# Reading a nanobody interface on a DUF4440 protein

The surface this nanobody covers spans strands, loops and helices of a DUF4440 domain-containing protein from Gammaproteobacteria, mixing hydrophobic side chains with charged ones.

Target: MKQLSEIRSNWHNSFLRGDVEILKDIEMPSFKAVNELGIECRDARYSTINKRVSDGRWFKSSVYASDVSLDILELGDTCIITGLGEIRSKDSTIRRIFFSEIWIKINEGWKINQIHTSNANI

Starting nanobody: QVQLQESGGGLVQAGGSLRLSCAASGSVDIIPRMGWYRQAPGKQRELVAHSILGQPPTYADSVKGRFTISRDNAKNTVYLQMNSLKPEDTAVYYCNAKTWTSGYLTDEYWGQGTQVTVSS

The two are predicted to dock like this:
Amino acid sequence: MKQLSEIRSNWHNSFLRGDVEILKDIEMPSFKAVNELGIECRDARYSTINKRVSDGRWFKSSVYASDVSLDILELGDTCIITGLGEIRSKDSTIRRIFFSEIWIKINEGWKINQIHTSNANI
Amino acid sequence: QVQLQESGGGLVQAGGSLRLSCAASGSVDIIPRMGWYRQAPGKQRELVAHSILGQPPTYADSVKGRFTISRDNAKNTVYLQMNSLKPEDTAVYYCNAKTWTSGYLTDEYWGQGTQVTVSS
């Protein structure tokens, strides 16, 4: 069984690198990101990422993601992951985020279909 | 990345008007949320008004009907027209902006603030 944790790690790394080709392999065509600003569809996100990478305004290569806490609910071919995560640079926390992720297992493996986030001050 | 510059604060008599401006710079597209907060001495910072693209403006109850937020998207600038000013409007007014980082992350930016003082 291909492990969701490995695919999710690839998703984090590809996001921080701004690698939209790998993100496209992991995110469903119906993927949505939800936060206080609204709902952003997959393709709109890729345009934003590509623009910020080309402008030198994306994350630096030394930045990494780390989960502070994580709850996983498996519902057959659906997995809901809820938690608190950080984006860090060396010993500093750049941001801290509460999240809820919906992962769906299809023939090609696990894909993410939705994330909901809010900023955390912890 | 994004830098916010407020202007338009000052001293005004009660019943008077001021117009605050906040210009955003830093090579971004149209900023989806811009707004104003204020903090009076000894009080917590509070929302005054904000504008989210595609939505009606939001106002604190204490300023409804007196304050109007507006935007110039071409300049990434937000304005706060403050009419019928009262001494209780005295505060430092802060510009705030929120932008998408990449769909599920947001960045938040604050200006350095501009003093508004309303004398009776």
């Amino acid at each position: 069984m291909k492990q969701l944790s490995e695919i999710r790690s690839n998703w984090h790394n590809s996001f921080l690198r701004g690698d939209v080709e790998i993100l496209k392999d992991i995110e469903m065509p119906s993927f949505k990101a939800v936060n206080e600003l609204g709902i952003e569809c997959r393709d709109a996100r890729y345009s934003t990422i590509n623009k910020r990478v080309s402008d030198g305004r994306w994350f630096k290569s030394s930045v990494y993601a780390s989960d502070v806490s994580l709850d996983i609910l498996e519902l057959g071919d659906t997995c809901i992951i809820t938690g608190l995560g950080e984006i860090r640079s060396k010993d500093s926390t750049i941001r801290r985020i509460f999240f809820s992720e919906i992962w769906i297992k299809i023939n090609e493996g696990w894909k993410i279909n939705q994330i909901h986030t809010s900023n955390a001050n912890i | 990345q994004v830098q916010l510059q407020e202007s338009g604060g000052g001293l005004v008599q009660a019943g008077g008007s001021l117009r605050l401006s906040c210009a955003a710079s830093g090579s971004v597209d149209i900023i989806p949320r811009m707004g104003w907060y204020r903090q009076a001495p000894g009080k917590q910072r509070e929302l005054v008004a904000h504008s989210i693209l595609g939505q009606p403006p939001t106002y604190a109850d204490s300023v409804k009907g007196r304050f109007t937020i507006s935007r110039d998207n071409a300049k990434n600038t937000v304005y706060l027209q403050m009419n019928s000013l009262k001494p209780e409007d005295t505060a430092v007014y802060y510009c705030n902006a929120k932008t998408w980082t990449s769909g599920y992350l947001t960045d938040e930016y604050w200006g350095q603030g501009t003093q508004v003082t309303v004398s009776s």

Every structure and outcome here is a computer prediction, with nothing measured. Numbering is sequential along each chain, not an antibody scheme. Replaced residues belong to the binder, and their contact partners to the target. Each step modifies the baseline, the best design so far.

## Step 1: p.Gly103His, p.Thr106Phe, p.Asp107Tyr

Problem: In CDR3, Gly103 grazes the target, Thr106 hydrogen-bonds to Glu36, Arg95 and Asn119, and Asp107 pairs with Arg95. What do aromatic replacements do?

Solution: The variant ranks lower, with no reliable pose. Added bulk or lost polar bonds could be responsible.

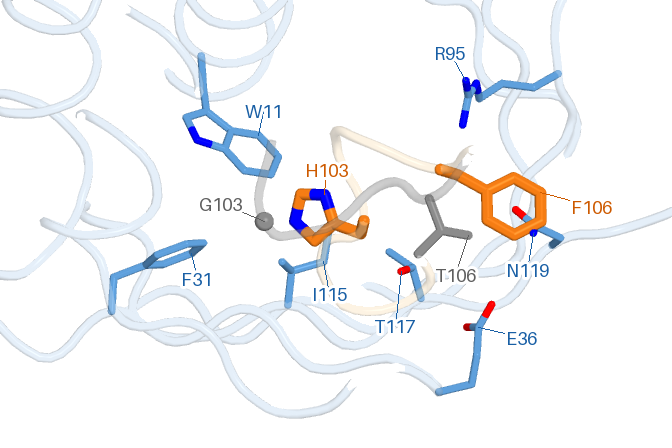
Here p.Thr106Phe and p.Gly103His are overlaid on the earlier pose near target Glu36, Arg95 and Thr117, with old side chains gray, new ones orange and target residues blue. Dashes in these pictures mark polar contacts in a single prediction; the text follows the consensus of the predictions, so the two can differ.

## Step 2: p.Gly26Asp, p.Tyr104Val

Problem: Gly26 brushes target Arg57, while Tyr104 lies against Trp11, Phe15, Ile115 and Thr117. How much does the ring matter?

Solution: The ranking hardly moves, so the baseline stays. Asp26 finds no steady partner. Val104 retains Phe15, Ile115 and a backbone hydrogen bond to Thr117, suggesting the ring is dispensable.

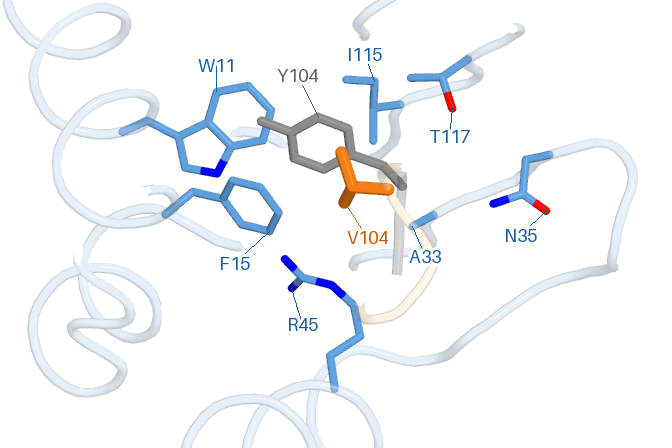
The p.Tyr104Val site is shown with target Trp11, Phe15 and Ile115.

## Step 3: p.Trp100Met, p.Thr101Val, p.Tyr104Thr

Problem: Trp100 covers target Asn35, Leu37 and Glu40, Thr101 skims Trp58, and Tyr104 reaches Trp11 and Phe15. How does a leaner loop fare?

Solution: The modelled interaction gets stronger, and this becomes the baseline. Met100 keeps Leu37, Val101 packs against Trp58, Thr104 holds Ile115 and Thr117, and binder Leu105 gains Ile87. Smaller residues may let the loop settle more closely.

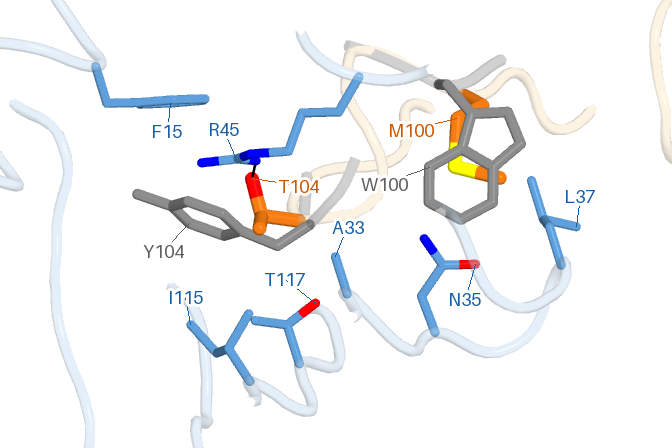
Target Leu37, Ile115 and Thr117 accompany p.Tyr104Thr and p.Trp100Met.

## Step 4: p.Pro32Trp, p.Ser102Lys

Problem: Pro32 rests on target Leu37; Ser102 touches Phe15 and bonds to Arg45 through the backbone. Is there room for more?

Solution: This design ranks far lower and has no dependable pose. Lysine near Arg45 may be repelled, or either replacement may crowd the interface.

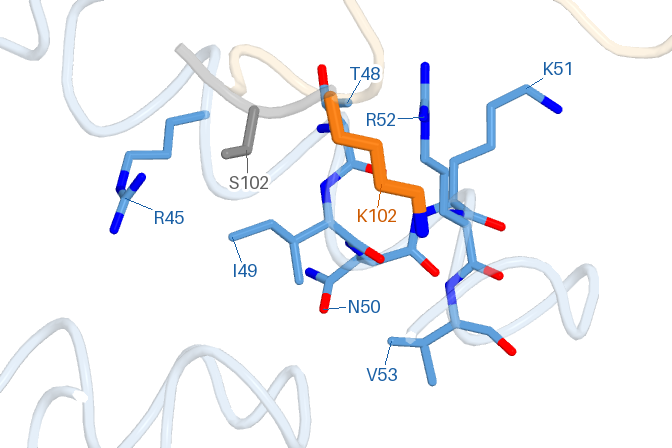
Laid onto the earlier pose, p.Ser102Lys appears near target Arg45, Ile49 and Arg52.

## Step 5: p.Val101Tyr, p.Gly103Tyr, p.Thr104Arg

Problem: Val101 meets target Trp58, Gly103 makes backbone bonds to Asn35 and Glu40, and Thr104 touches Ile115. What happens when all three grow?

Solution: A much weaker binder is expected. No convincing pose emerges, perhaps because the enlarged loop cannot fit.

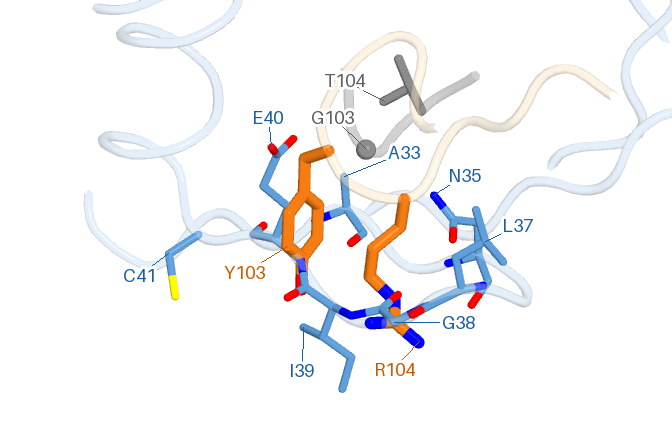
The earlier pose carries p.Thr104Arg and p.Gly103Tyr near target Ala33, Asn35 and Glu40.

## Step 6: p.Pro32Arg, p.Thr99Leu, p.Thr106Ser

Problem: Pro32 and Thr106 pack against target Leu37, which Thr99 only grazes. What follows from these three replacements?

Solution: The ranking is essentially level, and none is kept. Arg32 adds a salt bridge to Glu40, and Leu99 stays peripheral. Ser106 keeps its hydrogen bonds but loses packing, so gains and losses may cancel.

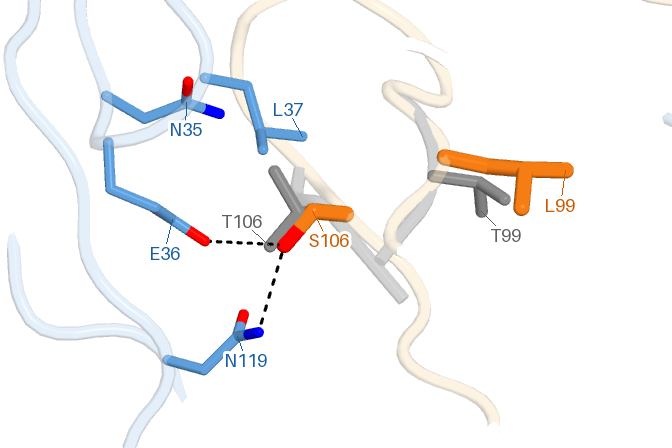
Target Asn35, Glu36 and Leu37 are drawn with p.Thr106Ser and p.Thr99Leu.

## Step 7: p.Val28Thr, p.Ser102Ala

Problem: Val28 lightly touches target Lys51, and Ser102 sits against Phe15. What comes of adding one hydroxyl and removing another?

Solution: The pair ranks higher and is carried forward. Thr28 has no steady contact, while Ala102 adds Ile49 and keeps the backbone bond to Arg45. A methyl group plausibly suits this hydrophobic spot.

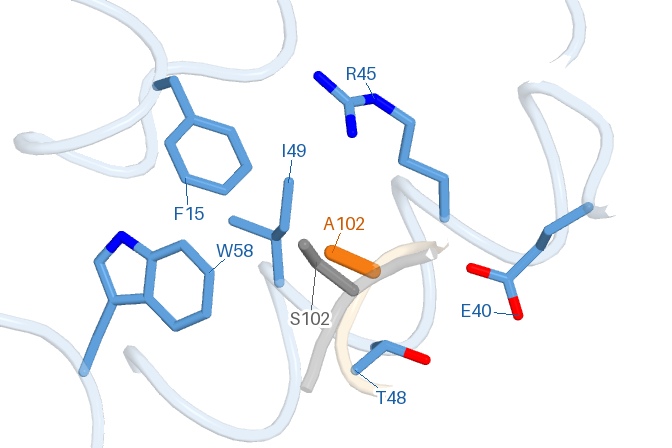
The p.Ser102Ala site lies among target Phe15, Arg45 and Ile49.

## Step 8: p.Arg33Lys, p.Thr99Arg, p.Gly103Asp

Problem: Arg33 leans on target Leu37, Thr99 skims it, and Gly103's backbone bonds to Glu40. How do these charged replacements fare?

Solution: The modelled interaction gets much weaker, without a trustworthy pose. Aspartate beside Glu40 could bring repulsion as well as crowding.

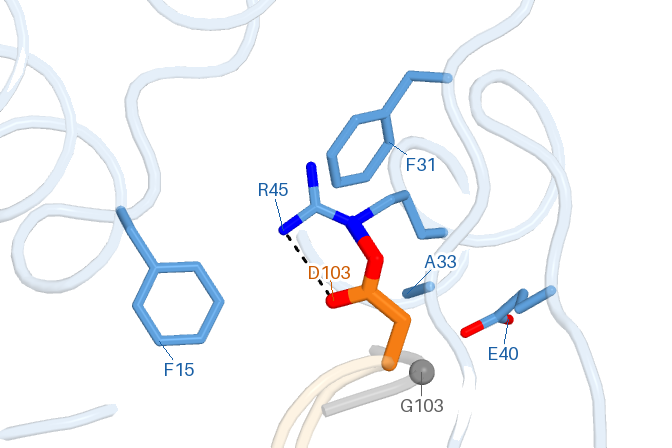
Target Ala33, Glu40 and Arg45 surround p.Gly103Asp.

## Step 9: p.Gly103Thr, p.Thr106Leu

Problem: Gly103 bonds to target Glu40, and Thr106 to Asn35 and Arg95. Are uncharged replacements accommodated?

Solution: The variant ranks far below the baseline, its pose uncertain. Branched threonine may disturb a backbone shape that glycine allows, though leucine could contribute.

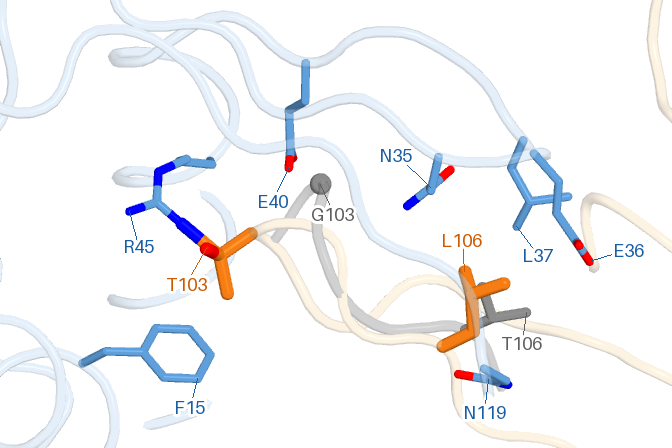
Both p.Thr106Leu and p.Gly103Thr are shown with target Asn35, Leu37 and Glu40.

## Step 10: p.Pro32Gln, p.Thr106Ile

Problem: Pro32 touches target Leu37, and Thr106 hydrogen-bonds to Asn35. What if the first turns polar and the second hydrophobic?

Solution: A stronger binder is expected, and both replacements stay. Gln32 keeps Leu37, while Ile106 packs across Asn35, Glu36 and Leu37. Binder Thr28 now bonds to Lys51, and Asp29 pairs with Arg52 and Arg57. Better packing and a resettled CDR1 may both help.

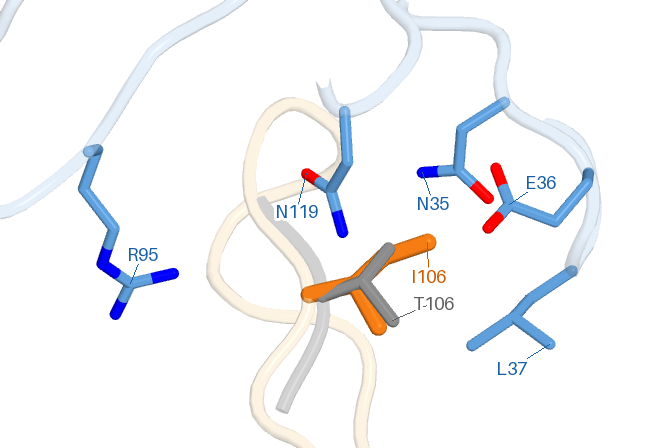
Target Asn35, Glu36 and Leu37 frame p.Thr106Ile.

## Step 11: p.Asp29Asn, p.Ile106Gly

Problem: Asp29 forms salt bridges with target Arg52 and Arg57, and Ile106 covers Asn35 through Leu37. Are the charge and the bulk needed?

Solution: The ranking drops steeply, and no reliable pose remains. Losing either feature could explain it.

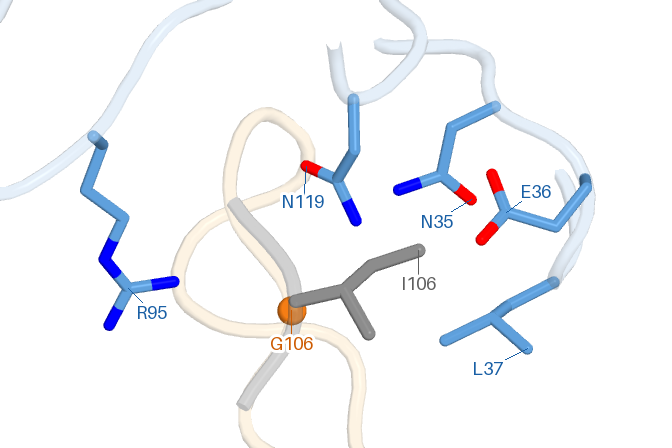
The p.Ile106Gly site is drawn beside target Asn35, Glu36 and Leu37.

## Step 12: p.Met100His, p.Gly103Leu

Problem: Met100 spans target Asn35, Leu37, Gly38 and Glu40, and Gly103 bonds to Asn35 and Glu40. How do histidine and leucine compare?

Solution: The modelled interaction gets far weaker. His100 packs only on Leu37. Leu103 gains packing from Ala33 and Gly38 through Glu40 but loses the Glu40 bond. Binder Ala102 leaves Phe15, suggesting a displaced loop.

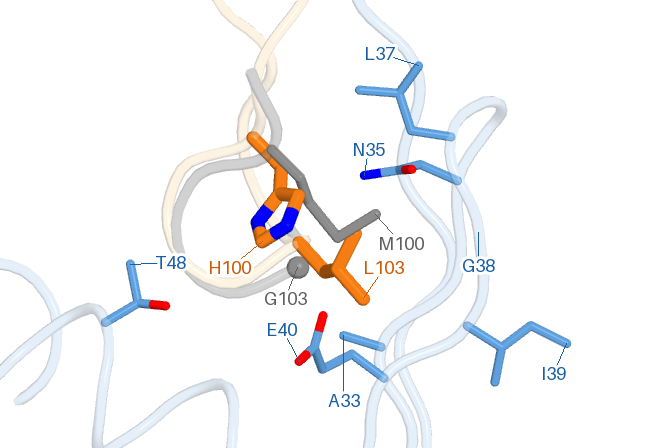
Target Ala33, Leu37 and Glu40 appear with p.Gly103Leu and p.Met100His.

## Step 13: p.Arg33Lys, p.Ile52Leu, p.Leu105Phe

Problem: Arg33 contacts target Leu37, which Ile52 in CDR2 barely reaches. Leu105 sits among Phe15, Phe59, Ile87, Arg95 and Ile97. What do these conservative changes bring?

Solution: The design ranks higher and becomes the baseline. Lys33 and Leu52 both pack against Leu37. Phe105 keeps the same neighbours and may fill this largely hydrophobic pocket better, although no replacement is tested alone.

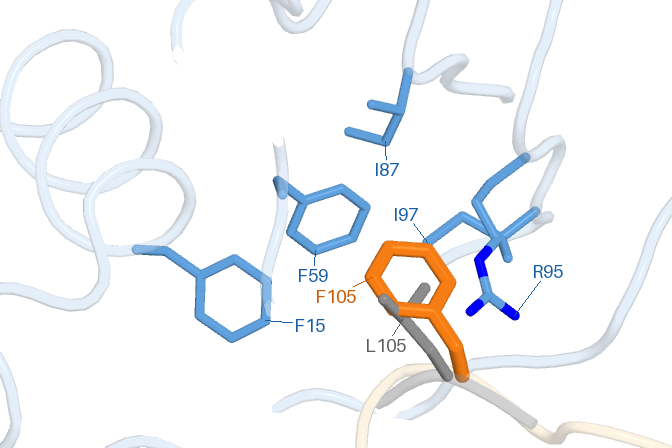
Target Phe15, Phe59, Ile87 and Ile97 surround p.Leu105Phe.

## Step 14: p.Ala102Ser, p.Gly103Ala, p.Ile106Leu

Problem: Ala102 touches target Phe15 and Ile49, Gly103 bonds to Asn35 and Glu40, and Ile106 covers Asn35 through Leu37. Do such small changes register?

Solution: The variant is expected to be a much weaker binder. Ser102 loses Phe15 and Leu106 trades Asn35 for Asn119, but Ala103 keeps its bonds and adds contacts. These shifts hardly explain so large a drop.

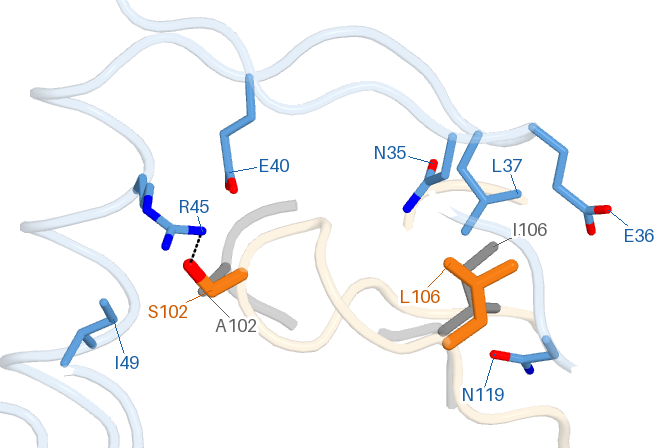
Target Leu37, Arg45 and Ile49 are shown with p.Ala102Ser and p.Ile106Leu.

## Step 15: p.Gly103Asn, p.Ile106Val

Problem: Gly103 bonds to target Asn35 and Glu40, and Ile106 packs on Asn35 through Leu37. Can asparagine and valine stand in?

Solution: They rank far lower. Val106 preserves the packing, but Asn103 loses both backbone bonds, and binder Thr28 lets go of Lys51. Position 103 seems the likelier cause.

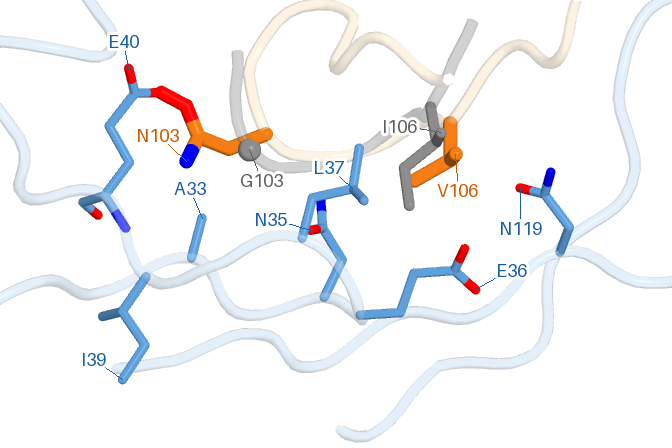
Target Ala33, Asn35 and Glu40 accompany p.Gly103Asn and p.Ile106Val.

## Step 16: p.Ser27Gly, p.Val101Tyr, p.Ile106Pro

Problem: Ser27 brushes target Arg57, Val101 meets Arg52 and Trp58, and Ile106 lies on Leu37. How do the loops respond?

Solution: The modelled interaction weakens sharply, with no credible pose. Tyrosine may be too large, or proline may distort the backbone.

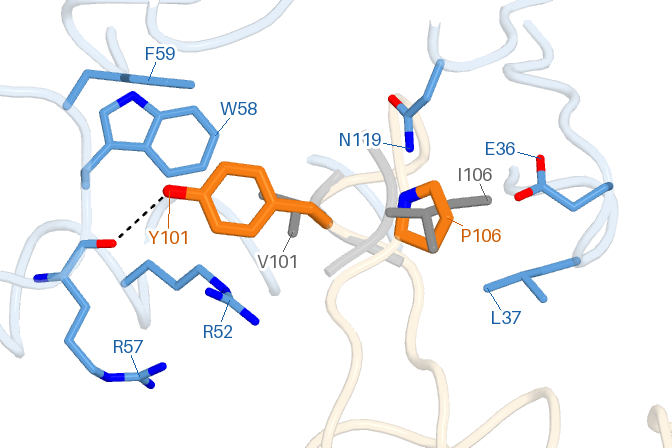
Both p.Ile106Pro and p.Val101Tyr are drawn with target Leu37, Arg52 and Trp58.

## Step 17: p.Asp29Gly, p.Gly103Arg, p.Thr104Asp

Problem: Asp29 pairs with target Arg52 and Arg57, Gly103 bonds to Asn35 and Glu40, and Thr104 to Arg45 and Thr117. What does redistributing charge do?

Solution: The result ranks far lower and lacks a dependable pose. Any new charge pairing probably cannot offset lost salt bridges and crowding at 103.

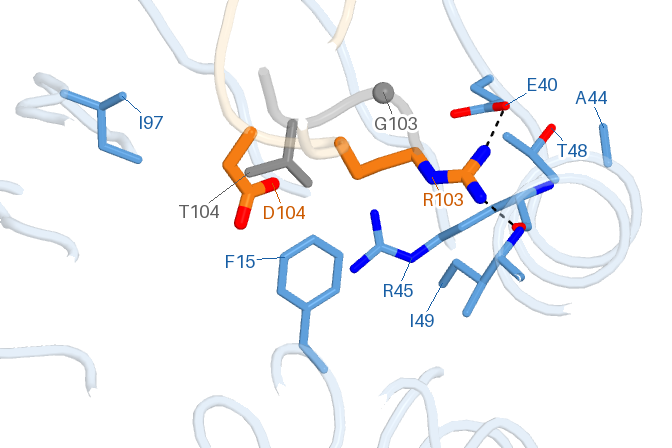
Target Phe15, Glu40 and Arg45 appear with p.Gly103Arg and p.Thr104Asp.

## Step 18: p.Gly103Pro, p.Phe105Trp

Problem: Gly103 bonds to target Asn35 and Glu40, and Phe105 occupies the pocket by Phe59 and Ile97. How do these rings fit?

Solution: A far weaker binder is expected, with no reliable pose. Proline lacks a backbone NH to donate, and tryptophan may overfill the pocket.

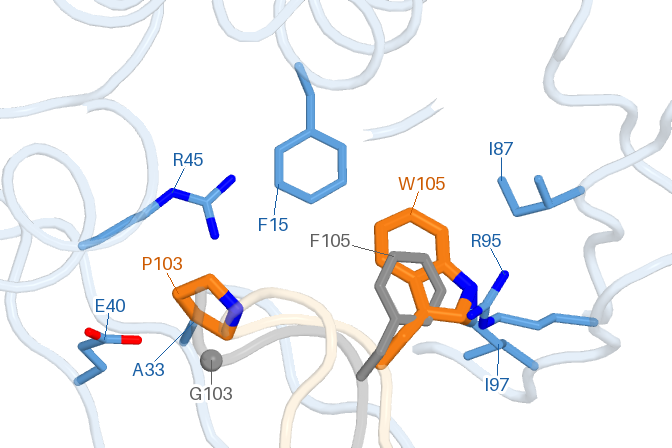
Target Phe15, Glu40 and Ile97 are shown with p.Phe105Trp and p.Gly103Pro.

## The overall best design

The design from step 13 combines the replacements of steps 3, 7, 10 and 13. It ranks far higher than the start, and its predicted interface is confident.

Final nanobody: QVQLQESGGGLVQAGGSLRLSCAASGSTDIIQKMGWYRQAPGKQRELVAHSLLGQPPTYADSVKGRFTISRDNAKNTVYLQMNSLKPEDTAVYYCNAKTMVAGTFIDEYWGQGTQVTVSS

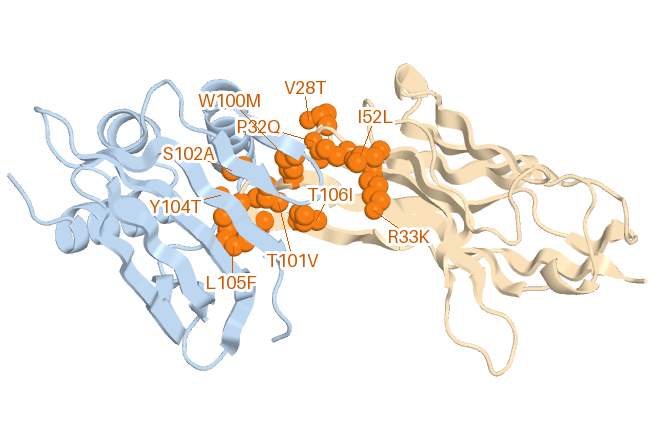
The final complex shows the target in pale blue and the binder in pale orange, with side chains changed from the start as orange spheres.

## What this target wants

The predictions favor a compact CDR3: Met100 across target Asn35 to Glu40, Val101 against Trp58, Ala102 by Phe15 and Ile49, and Thr104 bonding to Arg45 and Thr117. Hydrophobic bulk suits binder position 105, in the Phe15, Phe59, Ile87 and Ile97 pocket. Binder Ile106, Gln32, Lys33 and Leu52 gather around target Leu37.

At the edges, the models pair binder Asp29 and Asp107 with target arginines, Lys98 with Glu36, and Thr28 with Lys51.

Above all, the predictions favor keeping binder Gly103, whose backbone bonds to target Asn35 and Glu40. Every variant replacing it ranks lower, though each carries other changes too. With the same caveat, they argue against large residues at 101 and 102 and against removing the charge at 29.